A tryptophan in a loop, flanked by asparagine and aspartate, marks this site on a prenyltransferase from Pseudomonadota. Every structure and binding verdict here comes from computation, not experiment.

Target sequence: MHISKKSNSKSIFDKEIYLNFAKYILSCQDKEGGIRWEPDSKLDPWDHIEAAMGLDVLGFEAESKNAYNWLRTYQESDGSWPSLFHSAEINNLKETNFSSYIAVGMWHHFKNFNDKDFLNEFWPVLDAAIEFTLSAQSRHGDFFWAKDSKNWLDDSLKTGCSSIYMSLLCYKKIAKEIDKQDRVSDSQINNLRDCLKNKPLRFDRNWDSKERYSMDWYYPILSGVFSKSESIEIIRDKWDEFVVEGLGCKCVKEEPWVTAAESAELVLALTKIGLNNEAEKILQDTFNLIDDDGLLWTGYVFKDKKFWPVEKPSWTMGAAILAGNSINEFTPSGNFFKF

Starting minibinder, 94 residues: MVRRIRIEDWGEFYNYGWLNIYFHIEVTDPRGEKSLAHMIVPADAADKPDEEVLERVLKYAEKHDWSYEEALMLFEELKKALREYKRERRRRRR

Here is the predicted structure of the unmutated complex.
């Protein structure tokens, strides 16, 4: 039975809205398969993979696969990727989450298309990337957030480690699915999860606390670090700090600024733990950031009533597509982020 | 004897949607042994007055048990690095 909802021109149940997001993602994809933030702009591997997952949902299988061809082409000999590609510029920083997230993307692609040949084709890329990532694990269970041209940068991000946790679980599922040697031990995953739950002082040792960012609140839930009951408590505890009624999720708790990607990712966390009414409300509010061209702005500064920054990132559309699929279940990957 | 502090390298990266600068800090003890420290600041620190940069350095030094003298060395090094960053940013028109 279809639940009645308040009418507006931008319904979260309208698949055509998400198709427009996916067509924009395609316009951000270059001839080598790299999905830029905007046409001809910068690229980072994490956002690139999230955008490719959006293409999966809307049936752009070949174009999504081209994103993995791009990853194969630009993989460093140590299995990593530079964290930023801007035109011909790349940086020397290799972020560990950015190297592992291919596991999430590949598992999502498989769950959506049931393409085992895809998993086998890109296994060498994935396995090399996971080998790089595993070399970053400290004796405490957390992962160094990055390696520069000389050294590991000895600190950890709660969001990054949460994402690595999900990536390692996806890697193990891929290895099992195609009968490959699994290089990740259960103790490595368990030590990471234990650190995320029980060793908060391992994070943010060399910079100001990231607790002010909504990602540090919802991303461990999205990644499956906490039980369902623990997750519900965490969401409720800080809801009023980050969620603005009628507008969505703030990126930073003290700033009067809601952002579409963080709102969409919060939706993924909410659907994971069965808070479906809250998820629908957040995504519907997020659709107020859709411009006349049918695309999401990055964010809205509600104190000033202005969209800021002036950009429409491909990965913002990707996050929104994933959120929409978690609510609507348009494809088999609609339950990918759920328990 | 006081350790010597130098910034050897720096680079840009995006963290939580915001541009930041990481700094590669070479620490040389009185015996000449070198070790590595890291500091990260928002990229807009390059546009802040010296007093604000110093506050950031003193906070870093306190957190890492550096002496006040070592903090002042880091402050001078950071000011130079941020000036360099600002010049390079202008060249790249970002």
């Amino acid at each position: 039975m279809h639940i009645s909802k308040k009418s507006n021109s931008k319904s979260i149940f309208d698949k055509e809205i998400y198709l427009n997001f996916a067509k924009y993602i395609l316009s951000c994809q270059d001839k080598e398969g790299g999905i830029r933030w905007e046409p001809d702009s910068k690229l980072d591997p994490w956002d690139h993979i999230e955008a490719a997952m959006g293409l999966d949902v809307l049936g752009f299988e070949a174009e999504s696969k081209n994103a993995y061809n791009w990853l194969r082409t630009y993989q460093e000999s140590d299995g990593s990727w530079p964290s930023l590609f801007h035109s011909a510029e790349i940086n020397n920083l290799k972020e560990t989450n950015f190297s592992s997230y291919i596991a999430v993307g590949m598992w999502h692609h498989f769950k959506n298309f049931n393409d085992k040949d895809f998993l086998n084709e890109f296994w060498p890329v994935l396995d090399a990337a996971i080998e790089f990532t595993l070399s970053a694990q400290s004796r405490h269970g957390d992962f160094f957030w990055a390696k520069d041209s000389k050294n590991w940068l000895d600190d950890s991000l709660k969001t990054g480690c949460s994402s690595i946790y999900m990536s390692l679980l996806c890697y193990k599922k891929i290895a099992k699915e195609i009968d490959k040697q699994d290089r990740v031990s259960d103790s490595q995953i368990n030590n990471l999860r234990d650190c995320l739950k029980n060793k908060p002082l391992r994070f943010d040792r060399n910079w100001d606390s990231k607790e002010r960012y909504s990602m540090d609140w919802y991303y461990p839930i999205l990644s499956g670090v906490f039980s369902k009951s623990e997750s519900i408590e965490i969401i409720r505890d800080k809801w009023d700090e980050f969620v603005v009624e009628g507008l969505g999720c703030k990126c930073v708790k003290e700033e009067p600024w809601v952002t579409a990607a963080e709102s969409a990712e919060l939706v993924l966390a909410l659907t994971k733990i069965g808070l479906n009414n809250e998820a629908e409300k957040i995504l519907q509010d997020t659709f107020n950031l859709i411009d006349d061209d049918g695309l999401l702005w990055t964010g809205y500064v509600f104190k000033d009533k202005k969209f800021w920054p002036v950009e429409k990132p491909s990965w913002t559309m990707g996050a929104a597509i994933l959120a929409g699929n978690s609510i609507n279940e348009f494809t088999p990957s609609g339950n990918f982020f759920k328990f | 004897m006081v350790r010597r502090i130098r910034i050897e390298d720096w680079g840009e990266f995006y963290n939580y949607g915001w541009l930041n600068i990481y700094f590669h800090i070479e620490v040389t003890d009185p015996r000449g042994e070198k070790s590595l420290a890291h500091m990260i600041v928002p990229a807009d620190a390059a546009d802040k007055p010296d007093e604000e940069v110093l506050e950031r350095v003193l906070k870093y030094a306190e957190k890492h048990d550096w002496s006040y003298e070592e903090a002042l060395m880091l402050f001078e090094e950071l000011k130079k690095a941020l000036r360099e960053y600002k010049r390079e940013r202008r060249r790249r028109r970002r």

Each variant makes changes in the template, the best binder so far, and is compared with it.

## Variant 1: position 18

Q: Binder Trp18, on strand 2, rests against target Tyr213, Trp257 and Trp308. Is the tryptophan 18 to phenylalanine variant a stronger binder?

A: Yes, it is predicted to be stronger, and it becomes the template. Phe18 keeps target Tyr213 and Trp257 and trades Trp308 for Val252. The smaller ring may settle more easily into this hydrophobic patch.

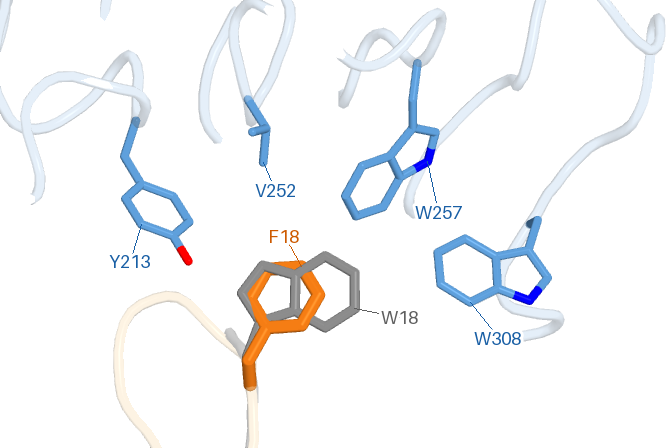
Tryptophan 18 to phenylalanine, with the old side chain gray, the new one orange, and target Tyr213, Val252, Trp257 and Trp308 blue. These views use one predicted model apiece and draw its polar contacts as dashes; the description keeps to bonds found in a majority of the models.

## Variant 2: positions 15 and 40

Q: Binder Asn15, on strand 1, hydrogen-bonds to target Lys210. Binder Ile40, on strand 3, touches target Trp145 and Trp207 and pairs backbones with Asn206. What do asparagine 15 to glutamine and isoleucine 40 to valine do to affinity?

A: They raise predicted affinity greatly, and both are carried forward. Gln15 keeps the hydrogen bond and lies against target Leu157, Trp207 and Lys210, while Val40 gives up only Trp145. Glutamine's extra reach probably improves packing, but neither change is tested alone.

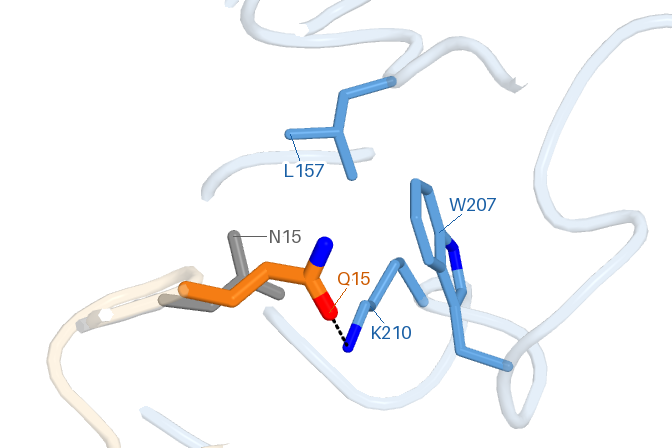
Asparagine 15 to glutamine, with target Leu157, Trp207 and Lys210.

## Variant 3: positions 18 and 36

Q: Binder Phe18 meets target Tyr213, Cys251, Val252 and Trp257, and binder Leu36, on strand 3, meets target Asn151. Would skipping phenylalanine 18 to tryptophan with leucine 36 to asparagine mean missing a better binder?

A: No, modelled binding is about the same, so the template stays. Trp18 retains target Tyr213 and Trp257, and Asn36 only grazes Asn151. Either aromatic ring seems acceptable in this setting.

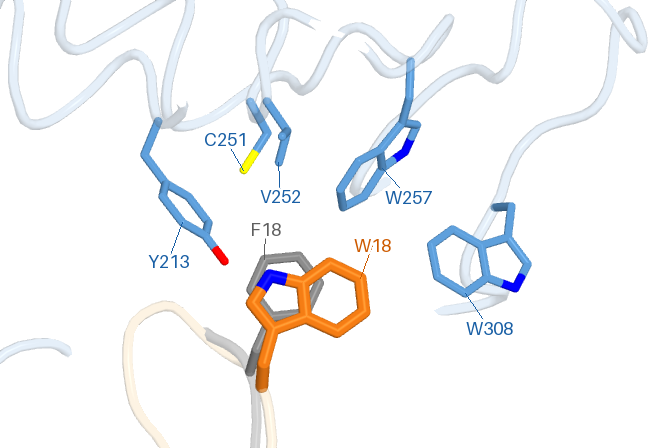
Phenylalanine 18 to tryptophan, with target Tyr213, Cys251, Val252 and Trp257.

## Variant 4: position 40

Q: Binder Val40 sits against target Trp207 and shares a backbone hydrogen bond with Asn206. Does valine 40 to tryptophan improve recognition of the target?

A: No, predicted recognition worsens sharply, and valine stays. Trp40 keeps both contacts and adds target Leu153 and Asp155, but binder Tyr16 loses touch with target Leu157 and the Thr159 backbone. The bulky ring may disturb how the binder sits.

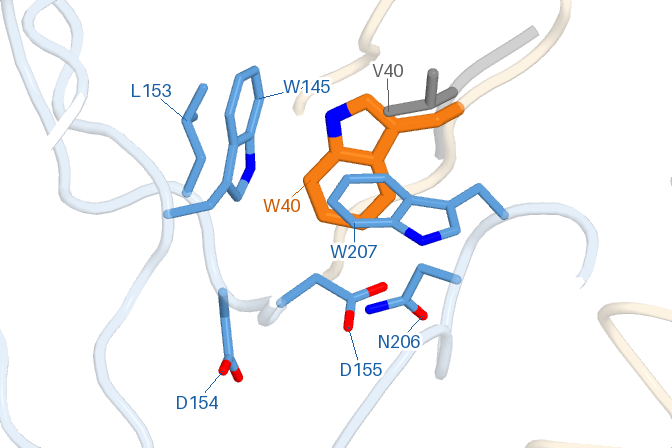
Valine 40 to tryptophan, with target Leu153, Asp155, Asn206 and Trp207.

## Variant 5: positions 14, 16 and 56

Q: Binder Tyr16, in a loop, hydrogen-bonds to target Thr159 and Asp216 amid Leu157, Lys210, Tyr213 and Met215. Binder Tyr14, on strand 1, touches target Leu84, and binder Arg56, on helix 2, forms a salt bridge with target Asp208. Do tyrosine 14 to isoleucine, tyrosine 16 to aspartate and arginine 56 to glutamine together hurt or help?

A: They hurt predicted binding badly and are discarded. The binder can no longer be placed reliably, so its new contacts are unknown. Losing the Tyr16 ring and putting negative charge near target Asp216 is a plausible cause, though the other changes may contribute.

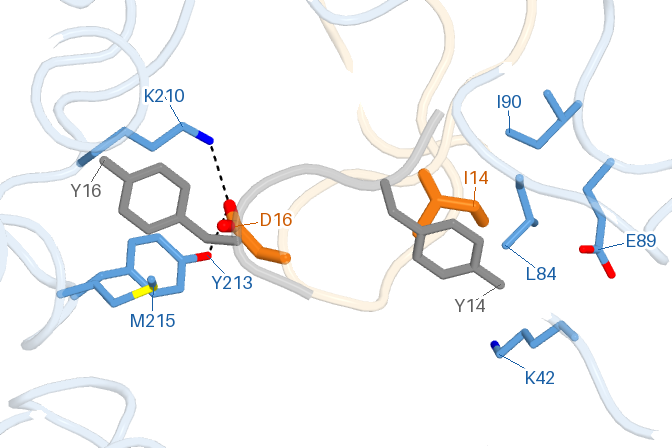
Tyrosine 16 to aspartate and tyrosine 14 to isoleucine, with target Lys42, Leu84, Lys210, Tyr213 and Met215.

## Variant 6: positions 16, 22 and 39

Q: Binder Tyr16 bonds to target Thr159 and Asp216. Binder Tyr22, on strand 2, leans on target Leu93, and binder Met39, on strand 3, brushes target Asn206. Do tyrosine 16 to aspartate, tyrosine 22 to glutamine and methionine 39 to histidine make a stronger binder?

A: No, it is predicted to be far weaker, and the template stands. Again no dependable arrangement emerges. The change shared with the previous variant points to Tyr16 as an anchor, without isolating it.

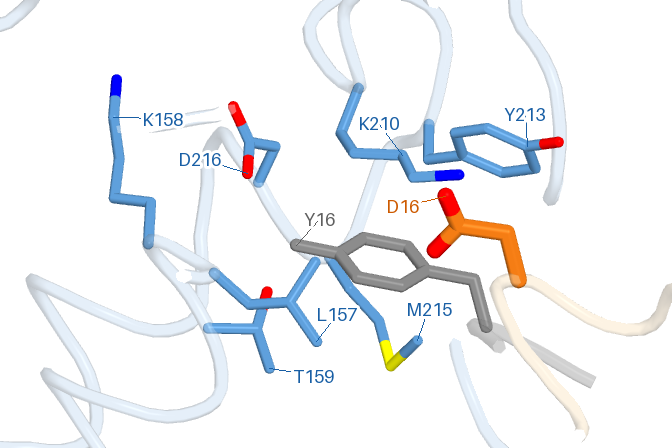
Tyrosine 16 to aspartate, overlaid on the template's pose, with target Thr159, Tyr213, Met215 and Asp216.

## Variant 7: position 15

Q: Binder Gln15 lies along target Leu157 and Trp207 and hydrogen-bonds to Lys210. What does glutamine 15 to aspartate do to affinity?

A: It lowers computed affinity, so glutamine stays. Asp15 forms a salt bridge with target Lys210 but loses the packing, and binder Tyr16 loses contact with target Leu157. A charge pair apparently cannot replace the longer, neutral side chain's fit.

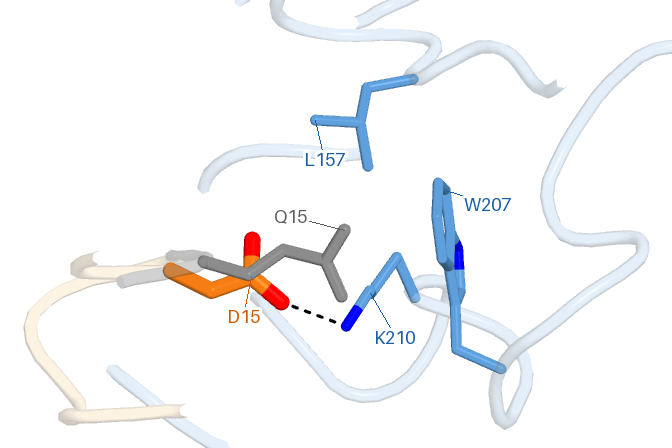
Glutamine 15 to aspartate, with target Leu157, Trp207 and Lys210.

## Variant 8: position 59

Q: Binder Lys59, on helix 2, makes a salt bridge with target Asp208. Would dropping lysine 59 to methionine from the panel mean missing a better binder?

A: No, it is expected to bind about the same, and the template is retained. Met59 finds no lasting partner. The lost bridge seems dispensable, perhaps because binder Arg56 also pairs with target Asp208.

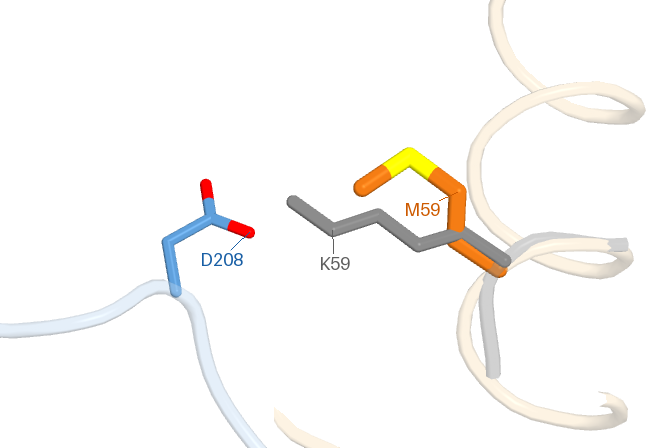
Lysine 59 to methionine, with target Asp208.

## Variant 9: positions 18 and 73

Q: Binder Phe18 occupies the patch around target Tyr213 and Trp257, while binder Met73, on helix 3, has no regular target contact. Do phenylalanine 18 to tryptophan and methionine 73 to glutamine improve recognition?

A: No, predicted recognition is essentially unaffected, and neither is kept. Trp18 touches only target Tyr213, and Gln73 remains uninvolved. Phenylalanine's early advantage may depend on the surrounding sequence.

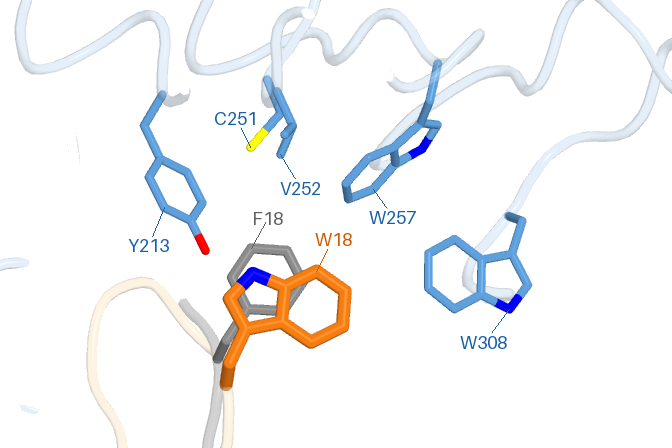
Phenylalanine 18 to tryptophan, beside target Tyr213, Val252, Trp257 and Trp308.

## Variant 10: positions 15, 31 and 39

Q: Binder Gln15 contacts target Leu157, Trp207 and Lys210. The binder's loop residue Arg31 has no consistent target partner, and its Met39 skims target Asn206. Do glutamine 15 to arginine, arginine 31 to glycine and methionine 39 to leucine hurt or help?

A: They hurt modelled binding and are set aside. Arg15 pairs with target Glu95 and touches Trp145 and Leu157, but leaves Trp207 and Lys210. Gly31 and Leu39 remain peripheral, so the redirected side chain at 15 is the likeliest, though unproven, cause.

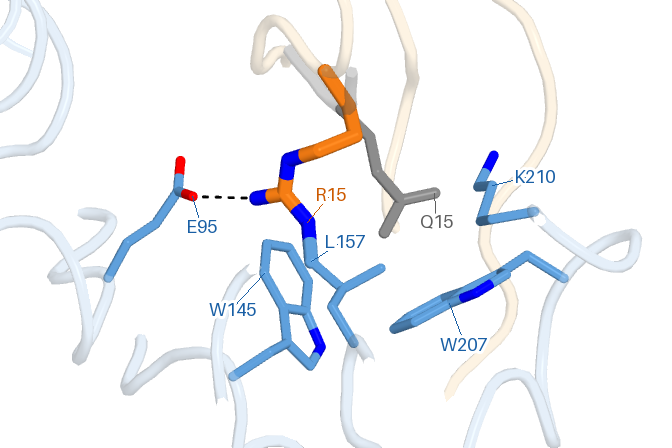
Glutamine 15 to arginine, with target Glu95, Trp145, Leu157, Trp207 and Lys210.

## Variant 11: positions 18 and 64

Q: Binder Phe18 nestles against target Tyr213, Cys251, Val252 and Trp257. Binder His64, on helix 2, hydrogen-bonds to target Asn206 and the Arg205 backbone. Is the variant with phenylalanine 18 to glycine and histidine 64 to leucine a stronger binder?

A: No, it is computed to be much weaker and is not adopted. Neither new residue holds a contact. Glycine has no side chain to pack, and leucine's cannot hydrogen-bond, so either loss could be responsible.

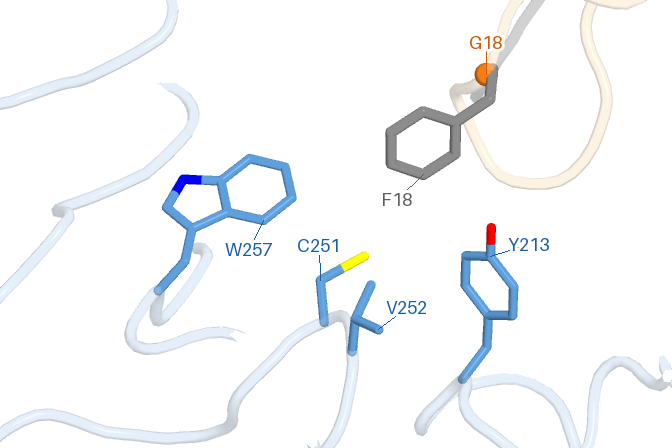
Phenylalanine 18 to glycine, with target Tyr213, Cys251, Val252 and Trp257.

## Variant 12: positions 13, 40 and 64

Q: In the binder, Phe13 on strand 1 covers target Leu93 and Trp145, Val40 meets target Asn206 and Trp207, and His64 bonds to target Arg205 and Asn206. What do phenylalanine 13 to tyrosine, valine 40 to methionine and histidine 64 to aspartate do to affinity?

A: They lower predicted affinity steeply, and none is kept. Tyr13 adds target Asn91 and Met40 adds target Trp145, but Asp64 loses the hydrogen bonds. Both the lost bonds and extra bulk at 40 echo earlier setbacks and may contribute.

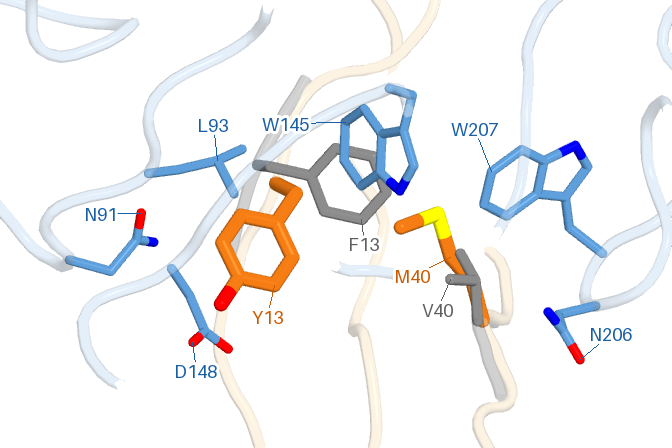
Phenylalanine 13 to tyrosine and valine 40 to methionine, with target Asn91, Leu93, Trp145 and Trp207.

## Variant 13: positions 12 and 24

Q: Binder Glu12, on strand 1, just reaches target Asn91, and binder His24, on strand 2, hydrogen-bonds to target Asp148. Would omitting glutamate 12 to aspartate with histidine 24 to asparagine mean missing a better binder?

A: Yes, it is predicted to bind better, and it becomes the template. Both new residues keep their predecessors' contacts, while binder His38 gains packing against target Trp145. Binder Tyr16 loses its bond to the target Thr159 backbone, so that bond seems inessential. The contacts do not clearly explain the gain.

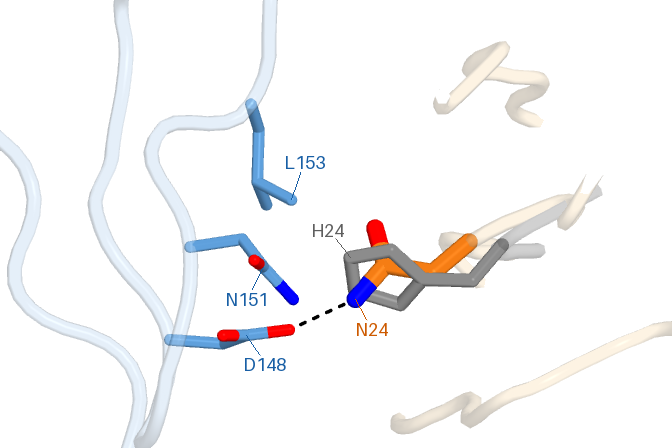
Histidine 24 to asparagine, with target Asp148, Asn151 and Leu153.

## Variant 14: positions 12 and 60

Q: Binder Asp12 grazes target Asn91, and binder Tyr60, on helix 2, rests on target Asn206. Do aspartate 12 to glycine and tyrosine 60 to histidine improve recognition?

A: No, modelled recognition is about the same, so the template stays. The Gly12 backbone hydrogen-bonds to target Ile90 and Asn91, and His60 still meets target Asn206. Binder His38 loses its hold on target Trp145, so gains and losses may cancel.

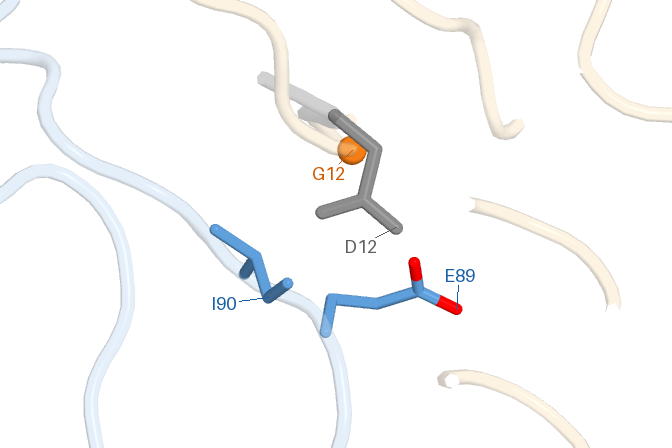
Aspartate 12 to glycine, with target Glu89 and Ile90.

## Variant 15: positions 68, 85 and 93

Q: Binder Tyr68, Tyr85 and Arg93, on helix 3, make no persistent target contact. Do tyrosine 68 to glutamate, tyrosine 85 to tryptophan and arginine 93 to glutamate hurt or help?

A: They help predicted binding, and all are kept. None of the new residues engages the target steadily. Binder His38 gains target Asp154, and binder Lys59 loses its bridge to target Asp208. These shifts leave the improvement unexplained, though overall charge or helix packing could matter.

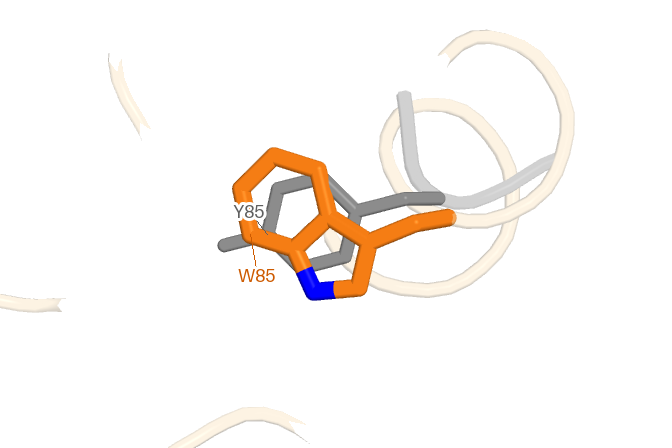
Tyrosine 85 to tryptophan, with no target residue near enough to draw.

## What the predictions favor

Variant 15 is the best overall, with far better predicted binding than the start. It carries the changes of variants 1, 2, 13 and 15.

Final sequence: MVRRIRIEDWGDFYQYGFLNIYFNIEVTDPRGEKSLAHMVVPADAADKPDEEVLERVLKYAEKHDWSEEEALMLFEELKKALREWKRERRRRER

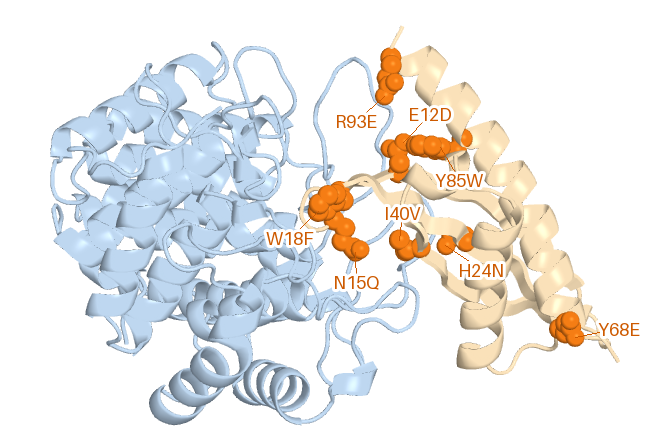
The final complex, with the target pale blue, the binder pale orange, and side chains that differ from the start as orange spheres.

The predictions favor an interface built around binder positions 15, 16 and 18. Position 15 prefers neutral glutamine, long enough to lie against target Lys210 while bonding to it. Tyrosine at 16 offers a ring to target Tyr213 and Met215 and hydrogen bonds to Thr159 and Asp216. Position 18 suits an aromatic ring, with phenylalanine at least as good as tryptophan.

Around the target's Trp207 loop, they favor compact valine at binder position 40 and hydrogen-bonding histidine at 64. The evidence for 16 and 64, and against glycine at 18, comes only from combined changes.

The predictions argue against charge at 15, aspartate at 16, removing the ring at 18, bulk at 40 and losing the bonds at 64. The salt bridge at 59 appears optional, and added contacts alone do not ensure better modelled binding.